# A minibinder against sporulation protein YqfC

A phenylalanine on a strand near the end of the chain was the landmark of this site on sporulation protein YqfC. Four hydrophobic side chains of the starting design, an 88-residue minibinder, gathered around it. All structures and outcomes described here were computed, and none was measured experimentally.

Target sequence: MKRWSRRLRQLAGGVLDLPQDVVLEVPRITMIGHLQMYIENHRGVLHFSEKELRLLLTNGQMIVSGEQLVIRAILPEEVLLEGRIGGVKFLETGPQSS

Starting design: PPRVFRVFRDEDGRVRMVRVPGPRDEIDVSAIKEAARRVLEESGLDPDKNLIIDIELMPGEIEVDLFFLPPVDESFVERLRRRIEALQ

Predicted starting complex, target first:
């Protein structure tokens, strides 16, 4: 069951109503329009700048690249990011996936 | 190659893109947005107000869902599929 933080949804204007019945807590990114990005189920912020947000995940890292990035809100496992998003990279730790 | 997204529409009207992840996998969000923007503009819609992109890193796959408000028809989906496939 996937759950979205009600607080983060309200900060983004409450527009998004995605399914919340997924039990598996996988890393999830939701981008609303061109400027807002919700990130769920991260395990910590490793690095942040106007061009990059790097997050620790259970099984690796997530790297968000962009321009004029600003963290609007941060919770233990959730981040609301604003800015012009260019791309998202996932890096695995440990053995290579098969 | 195994790194192309398979693009289809599900029963909820979402455009869904699925790919097997690599060890250093990257999703070019700008390219996806540009493809969607062109089809949205052809339809008179604003991608900044009409598009939501949802990315999940599932075990063994990356899933990208595209939501459109208002919902889009099958002609829209087919045009979007062709543009995304041309990127790959």
């Amino acid at each position: 069951m996937k759950r979205w933080s009600r607080r983060l949804r309200q900060l983004a204007g409450g527009v998004l109503d995605l399914p919340q019945d997924v039990v598996l807590e996988v890393p999830r990114i939701t981008m609303i329009g061109h400027l807002q990005m919700y990130i769920e189920n991260h395990r910590g912020v490793l690095h942040f700048s106007e061009k990059e947000l790097r997050l620790l995940l259970t099984n690796g890292q997530m790297i968000v690249s962009g321009e004029q990035l600003v963290i609007r809100a941060i919770l233990p496992e959730e981040v609301l990011l604003e800015g012009r998003i260019g791309g998202v990279k996932f890096l695995e730790t440990g053995p290579q996936s098969s | 190659p195994p790194r192309v997204f398979r693009v289809f529409r599900d029963e909820d009207g979402r455009v869904r893109m699925v790919r097997v992840p690599g060890p250093r996998d990257e999703i070019d969000v700008s390219a996806i947005k540009e493809a969607a923007r062109r089809v949205l503009e052809e339809s008179g819609l604003d991608p900044d107000k009409n598009l939501i992109i949802d990315i999940e890193l599932m075990p063994g796959e990356i899933e990208v869902d595209l939501f459109f408000l208002p919902p889009v028809d099958e002609s829209f989906v087919e045009r979007l599929r062709r543009r995304i496939e041309a990127l790959q």

In the starting model, binder strand 3 paired with the target strand carrying that phenylalanine, Phe90, while binder strand 4 paired with target residues Pro27 to Gly33. Each step made one change to the parent sequence, meaning the best design so far, and was judged against it.

## Step 1: isoleucine 55 to serine

Binder Ile55, in strand 4, formed a backbone hydrogen bond with target Ile29 and rested against target Met31 and Phe90. Serine was predicted to be severely damaging. No reliable binding arrangement emerged, probably because a small polar side chain left the hydrophobic patch unfilled.

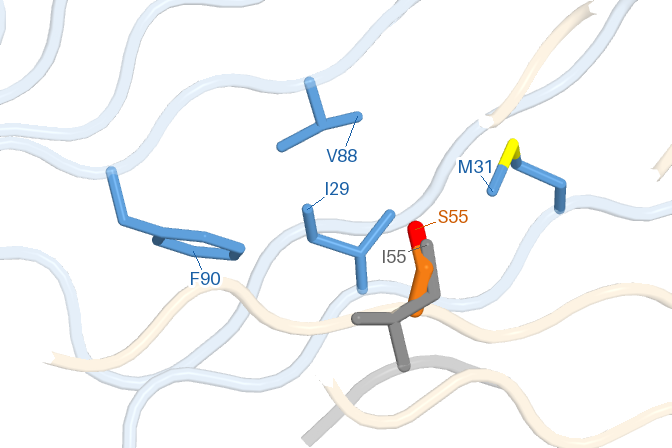
Isoleucine 55 (gray) to serine (orange), overlaid on the parent pose, with target Ile29, Met31, Val88 and Phe90 (blue). In every panel, a dashed line is a polar contact in that particular model; only those that persist from model to model count as bonds in the text.

## Step 2: aspartate 54 to tyrosine

On the same strand, binder Asp54 made a salt bridge with target Arg28 and a hydrogen bond with target Thr30. The change was predicted to be tolerated, without benefit, and was not kept. Tyrosine lay against target Trp4, Arg28 and Thr30, while binder Ile55 lost contact with target Phe90. The new packing may have roughly offset the lost interactions.

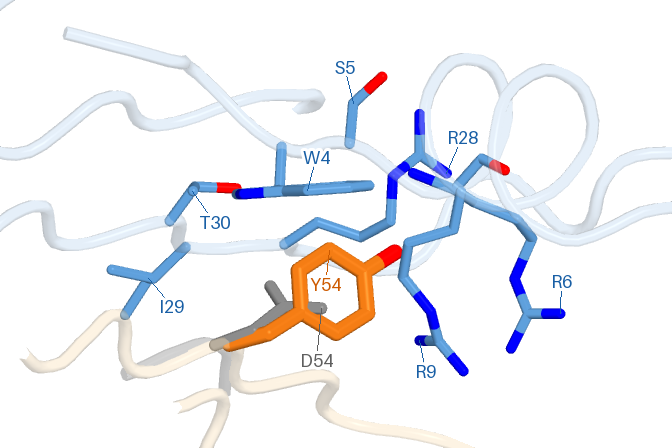
Aspartate 54 to tyrosine, with target residues including Trp4, Arg28 and Thr30.

## Step 3: arginine 14 to histidine

Binder Arg14, in strand 2, had no lasting contact with the target. Predicted affinity rose with histidine, and the variant became the parent sequence. Histidine made no lasting contact either, so the contacts did not explain the gain.

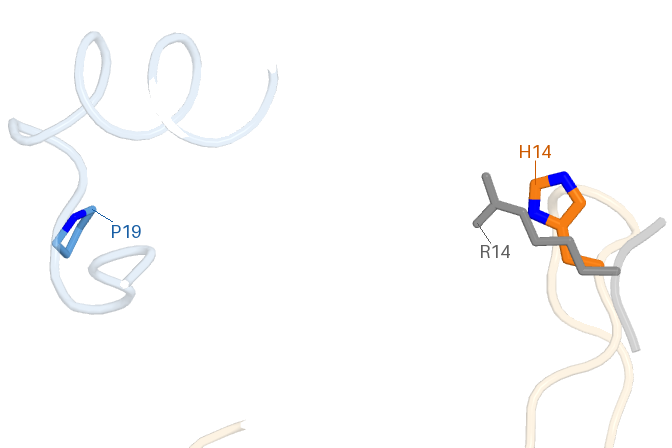
Arginine 14 to histidine, with target Pro19.

## Step 4: proline 23 to arginine

Binder Pro23, in the loop before strand 3, shared a backbone hydrogen bond with target Glu92. The arginine variant was expected to be a weaker binder. That bond disappeared, the binder shifted, and strand 3 lost contacts with target Lys89, Phe90 and Leu91, despite gains elsewhere. Proline's rigidity may have kept the strand aligned.

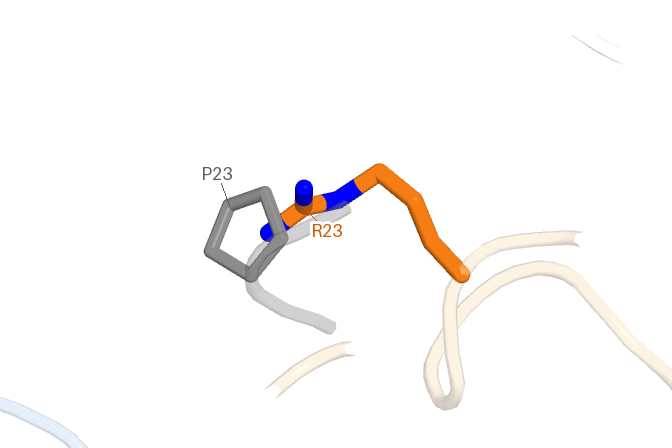
Proline 23 to arginine, with the parent overlaid on the variant's pose.

## Step 5: arginine 24 to leucine

Binder Arg24, in strand 3, leaned on target Leu91. With leucine, the modelled interface deteriorated sharply. The new residue found no stable partner, the binder moved, and its Ile55 left target Phe90. Arginine's long aliphatic stem possibly offered a reach that leucine lacked.

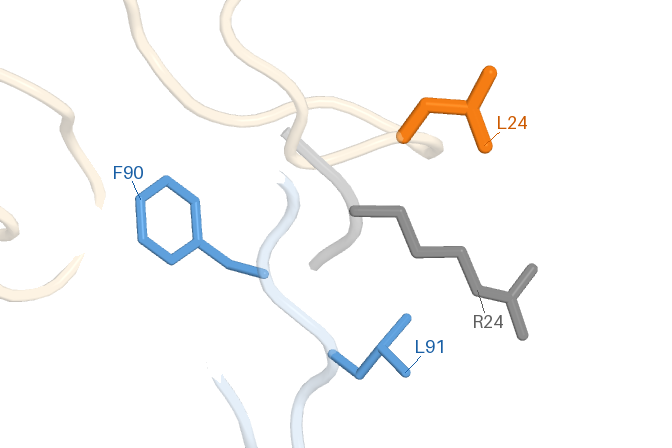
Arginine 24 to leucine, with target Phe90 and Leu91.

## Step 6: isoleucine 62 to threonine

Binder Ile62, in strand 5, only grazed target Phe90 in the parent sequence. Threonine was predicted to diminish binding greatly. It did not engage the target, and the repositioned binder lost the contact between its Arg24 and target Leu91. Isoleucine may have supported the hydrophobic cluster from behind, a role less suited to a smaller, polar residue.

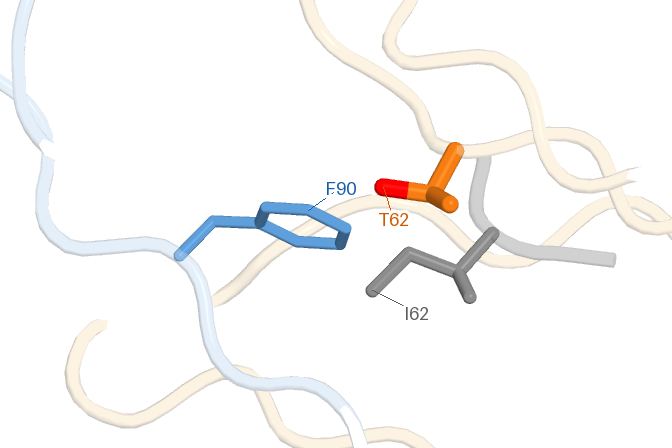
Isoleucine 62 to threonine, with target Phe90.

## Step 7: leucine 51 to lysine

Binder Leu51, in strand 4, made marginal contact with target Met31. Predicted affinity fell steeply with lysine, and the binder could not be placed reliably. So slight a contact hardly explained this, although the charge may have disturbed the binder's own packing.

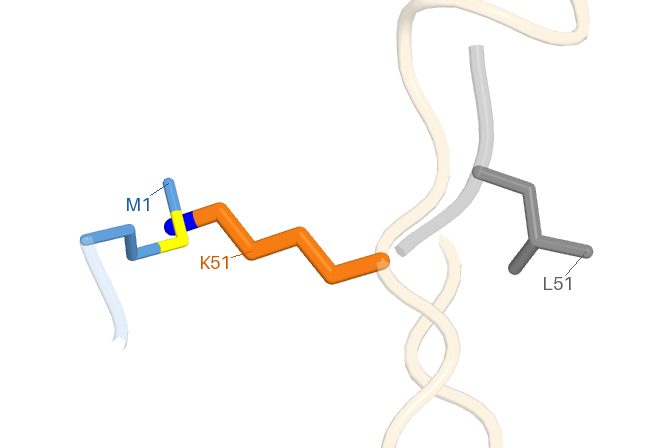
Leucine 51 to lysine, overlaid on the parent pose, with target Met1.

## Step 8: proline 23 to lysine

Binder Pro23 still held its backbone bond to target Glu92. Lysine was predicted to be damaging. The bond was lost, although binder Ile62 settled against target Phe90. As with arginine, a more flexible backbone was a plausible cause.

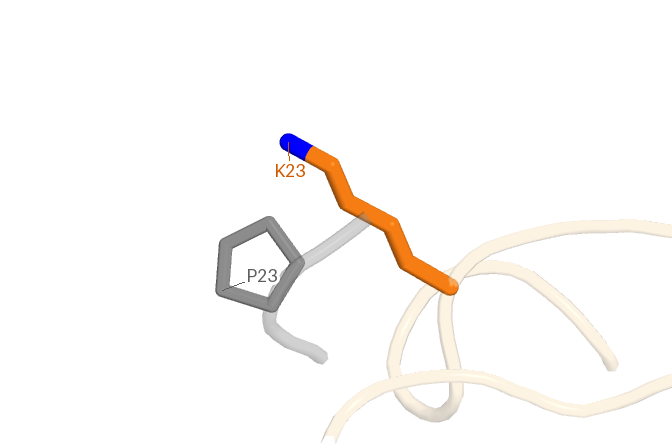
Proline 23 to lysine, with the parent overlaid on the variant's pose.

## Step 9: isoleucine 55 to valine

In the parent sequence, binder Ile55 paired with the backbone of target Ile29 and touched target Phe90. The valine variant was expected to be a much weaker binder. It kept the backbone bond but lost the Phe90 contact, and binder Val29 parted from target Gly86 and Gly87. Together with serine, this suggested that the position needed sufficient length as well as hydrophobicity.

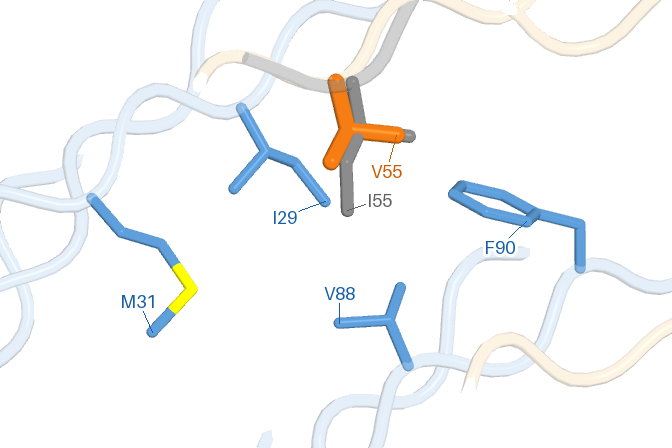
Isoleucine 55 to valine, with target Ile29, Met31, Val88 and Phe90.

## Step 10: isoleucine 27 to lysine

Binder Ile27, in strand 3, made a backbone bond with target Val88 and pressed against target Phe90. The modelled interface deteriorated severely with lysine. No dependable pose remained, consistent with the cost of burying a charge in a nonpolar cluster.

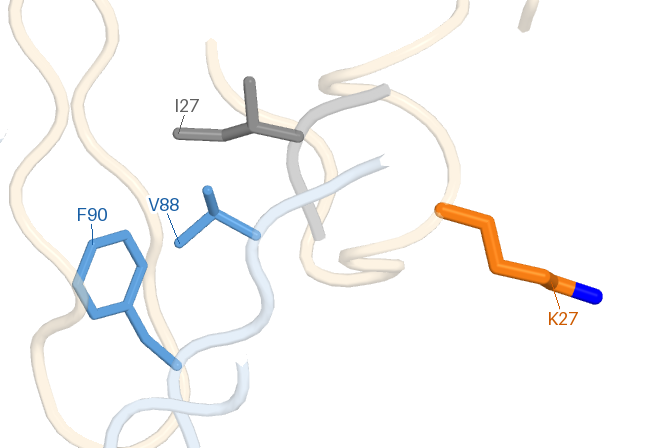
Isoleucine 27 to lysine, overlaid on the parent pose, with target Val88 and Phe90.

## Step 11: aspartate 25 to tyrosine

Binder Asp25, also in strand 3, paired with the backbone of target Phe90. Predicted affinity fell with tyrosine. Yet the bond survived, tyrosine and binder Ile62 both packed against Phe90, and binder Leu69 reached target Ala12. These added contacts left the decline unexplained.

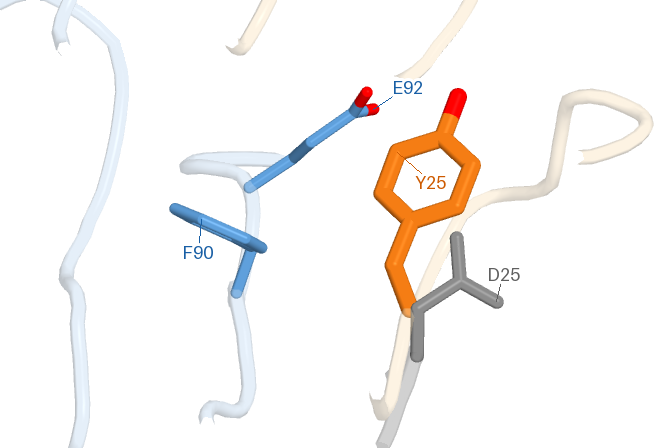
Aspartate 25 to tyrosine, with target Phe90 and Glu92.

## Step 12: proline 59 to isoleucine

Binder Pro59, in the loop between strands 4 and 5, brushed target Leu24 and Val26. The change was predicted to be highly damaging. Isoleucine held no target contact, the binder shifted, and its Asp54 lost the salt bridge to target Arg28. Proline probably served mainly to shape the turn.

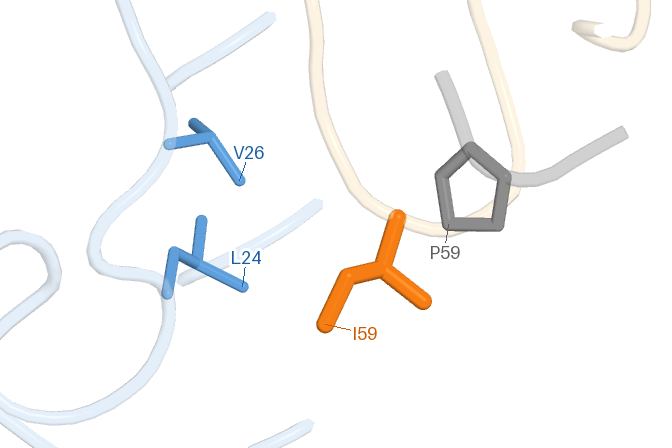
Proline 59 to isoleucine, with target Leu24 and Val26.

## Step 13: glutamate 26 to arginine

Binder Glu26, in strand 3, lay alongside target Lys89. Arginine was predicted to diminish binding drastically. The binder moved and made some new contacts, but position 26 disengaged and strand 3 lost its backbone bonds to target Val88 and Phe90. Repulsion between arginine and Lys89 may have pushed the strands apart.

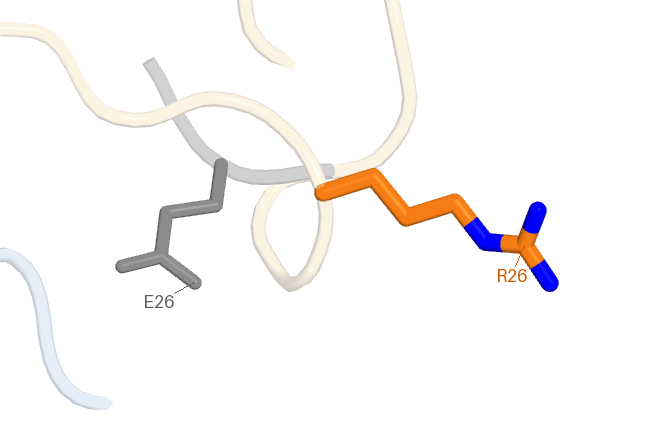
Glutamate 26 to arginine, with the parent overlaid on the variant's pose.

## Step 14: phenylalanine 67 to valine

Binder Phe67, in strand 5, had no persistent target contact in the parent sequence. Valine was predicted to be advantageous and was carried forward alongside His14. It lightly touched target Leu16. Binder Ile52 now packed against that leucine, binder Val29 reached target Ile85, and binder Glu56 formed a salt bridge with target Lys2. Removing the bulky ring may have let the surfaces fit more closely.

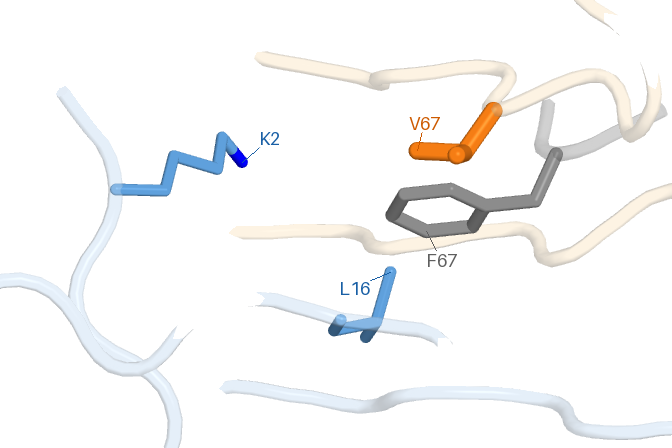
Phenylalanine 67 to valine, with target Lys2 and Leu16.

## Step 15: proline 23 to arginine

In the new parent sequence, binder Pro23 retained its backbone bond to target Glu92. Predicted affinity fell sharply with arginine. That bond vanished, binder Ile52 left target Leu16, and binder Asp54 lost its links to target Lys2 and Thr30, although binder Ile62 met target Phe90. The result again suggested a need for proline's constraint.

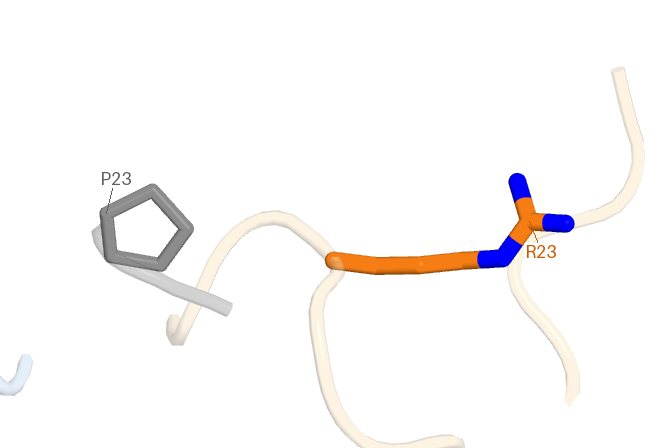
Proline 23 to arginine, with the Val67 parent overlaid on the variant's pose.

## Step 16: aspartate 48 to asparagine

Binder Asp48, in the loop before strand 4, touched target His34 and shared a backbone bond with it. Predicted binding was essentially unchanged by asparagine, which was not kept. The His34 contacts lapsed, and binder Arg16 came near the like-charged target Lys2. The loop contact therefore seemed dispensable.

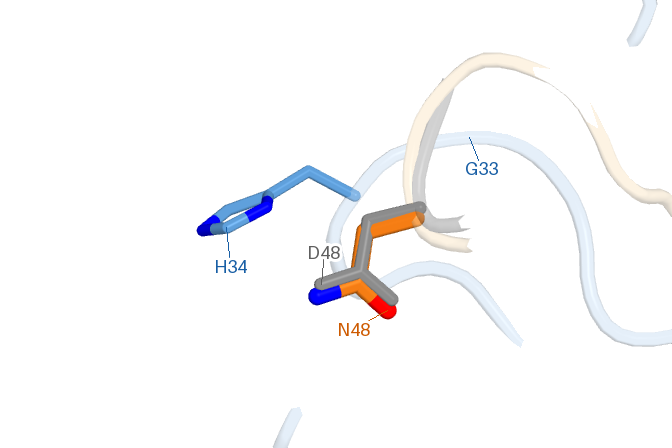
Aspartate 48 to asparagine, with target Gly33 and His34.

## The final design

The best design combined arginine 14 to histidine with phenylalanine 67 to valine. It was expected to be a much stronger binder than the starting design, and its interface was modelled with confidence.

Final sequence: PPRVFRVFRDEDGHVRMVRVPGPRDEIDVSAIKEAARRVLEESGLDPDKNLIIDIELMPGEIEVDLVFLPPVDESFVERLRRRIEALQ

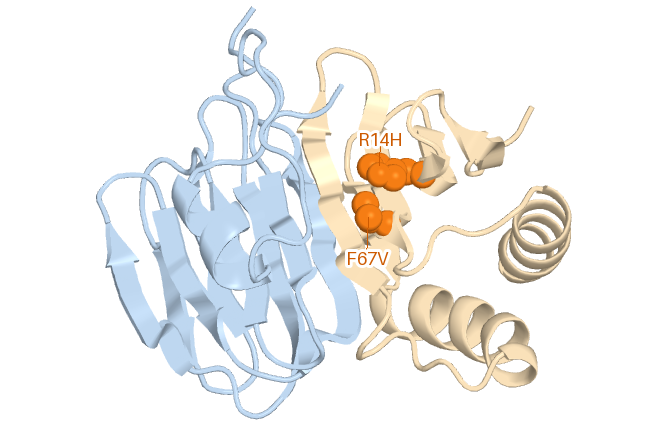
The final complex, with the target pale blue, the binder pale orange, and binder His14 and Val67 as orange spheres.

## What YqfC wants from a binder

The predictions favored backbone pairing along both target strands, with hydrophobic side chains covering target Phe90 and Met31. Binder Ile27, Val29, Ile53, Ile55 and Leu57 supplied that cover. Isoleucine was preferred at binder positions 27, 55 and 62, and leucine at 51.

Around this core, the models favored binder Arg24 against target Leu91, aspartate at binder position 25, and binder Glu26 beside target Lys89. Binder Asp54, Glu56 and Asp65 met the basic patch of target Lys2 and Arg28, although tyrosine was tolerated at 54. Prolines suited binder positions 23 and 59, valine suited 67, and histidine suited 14 for reasons that remained unclear.

The predictions argued against shrinking the core side chains or making them polar or charged, replacing either of those prolines, and placing a positive charge beside target Lys89.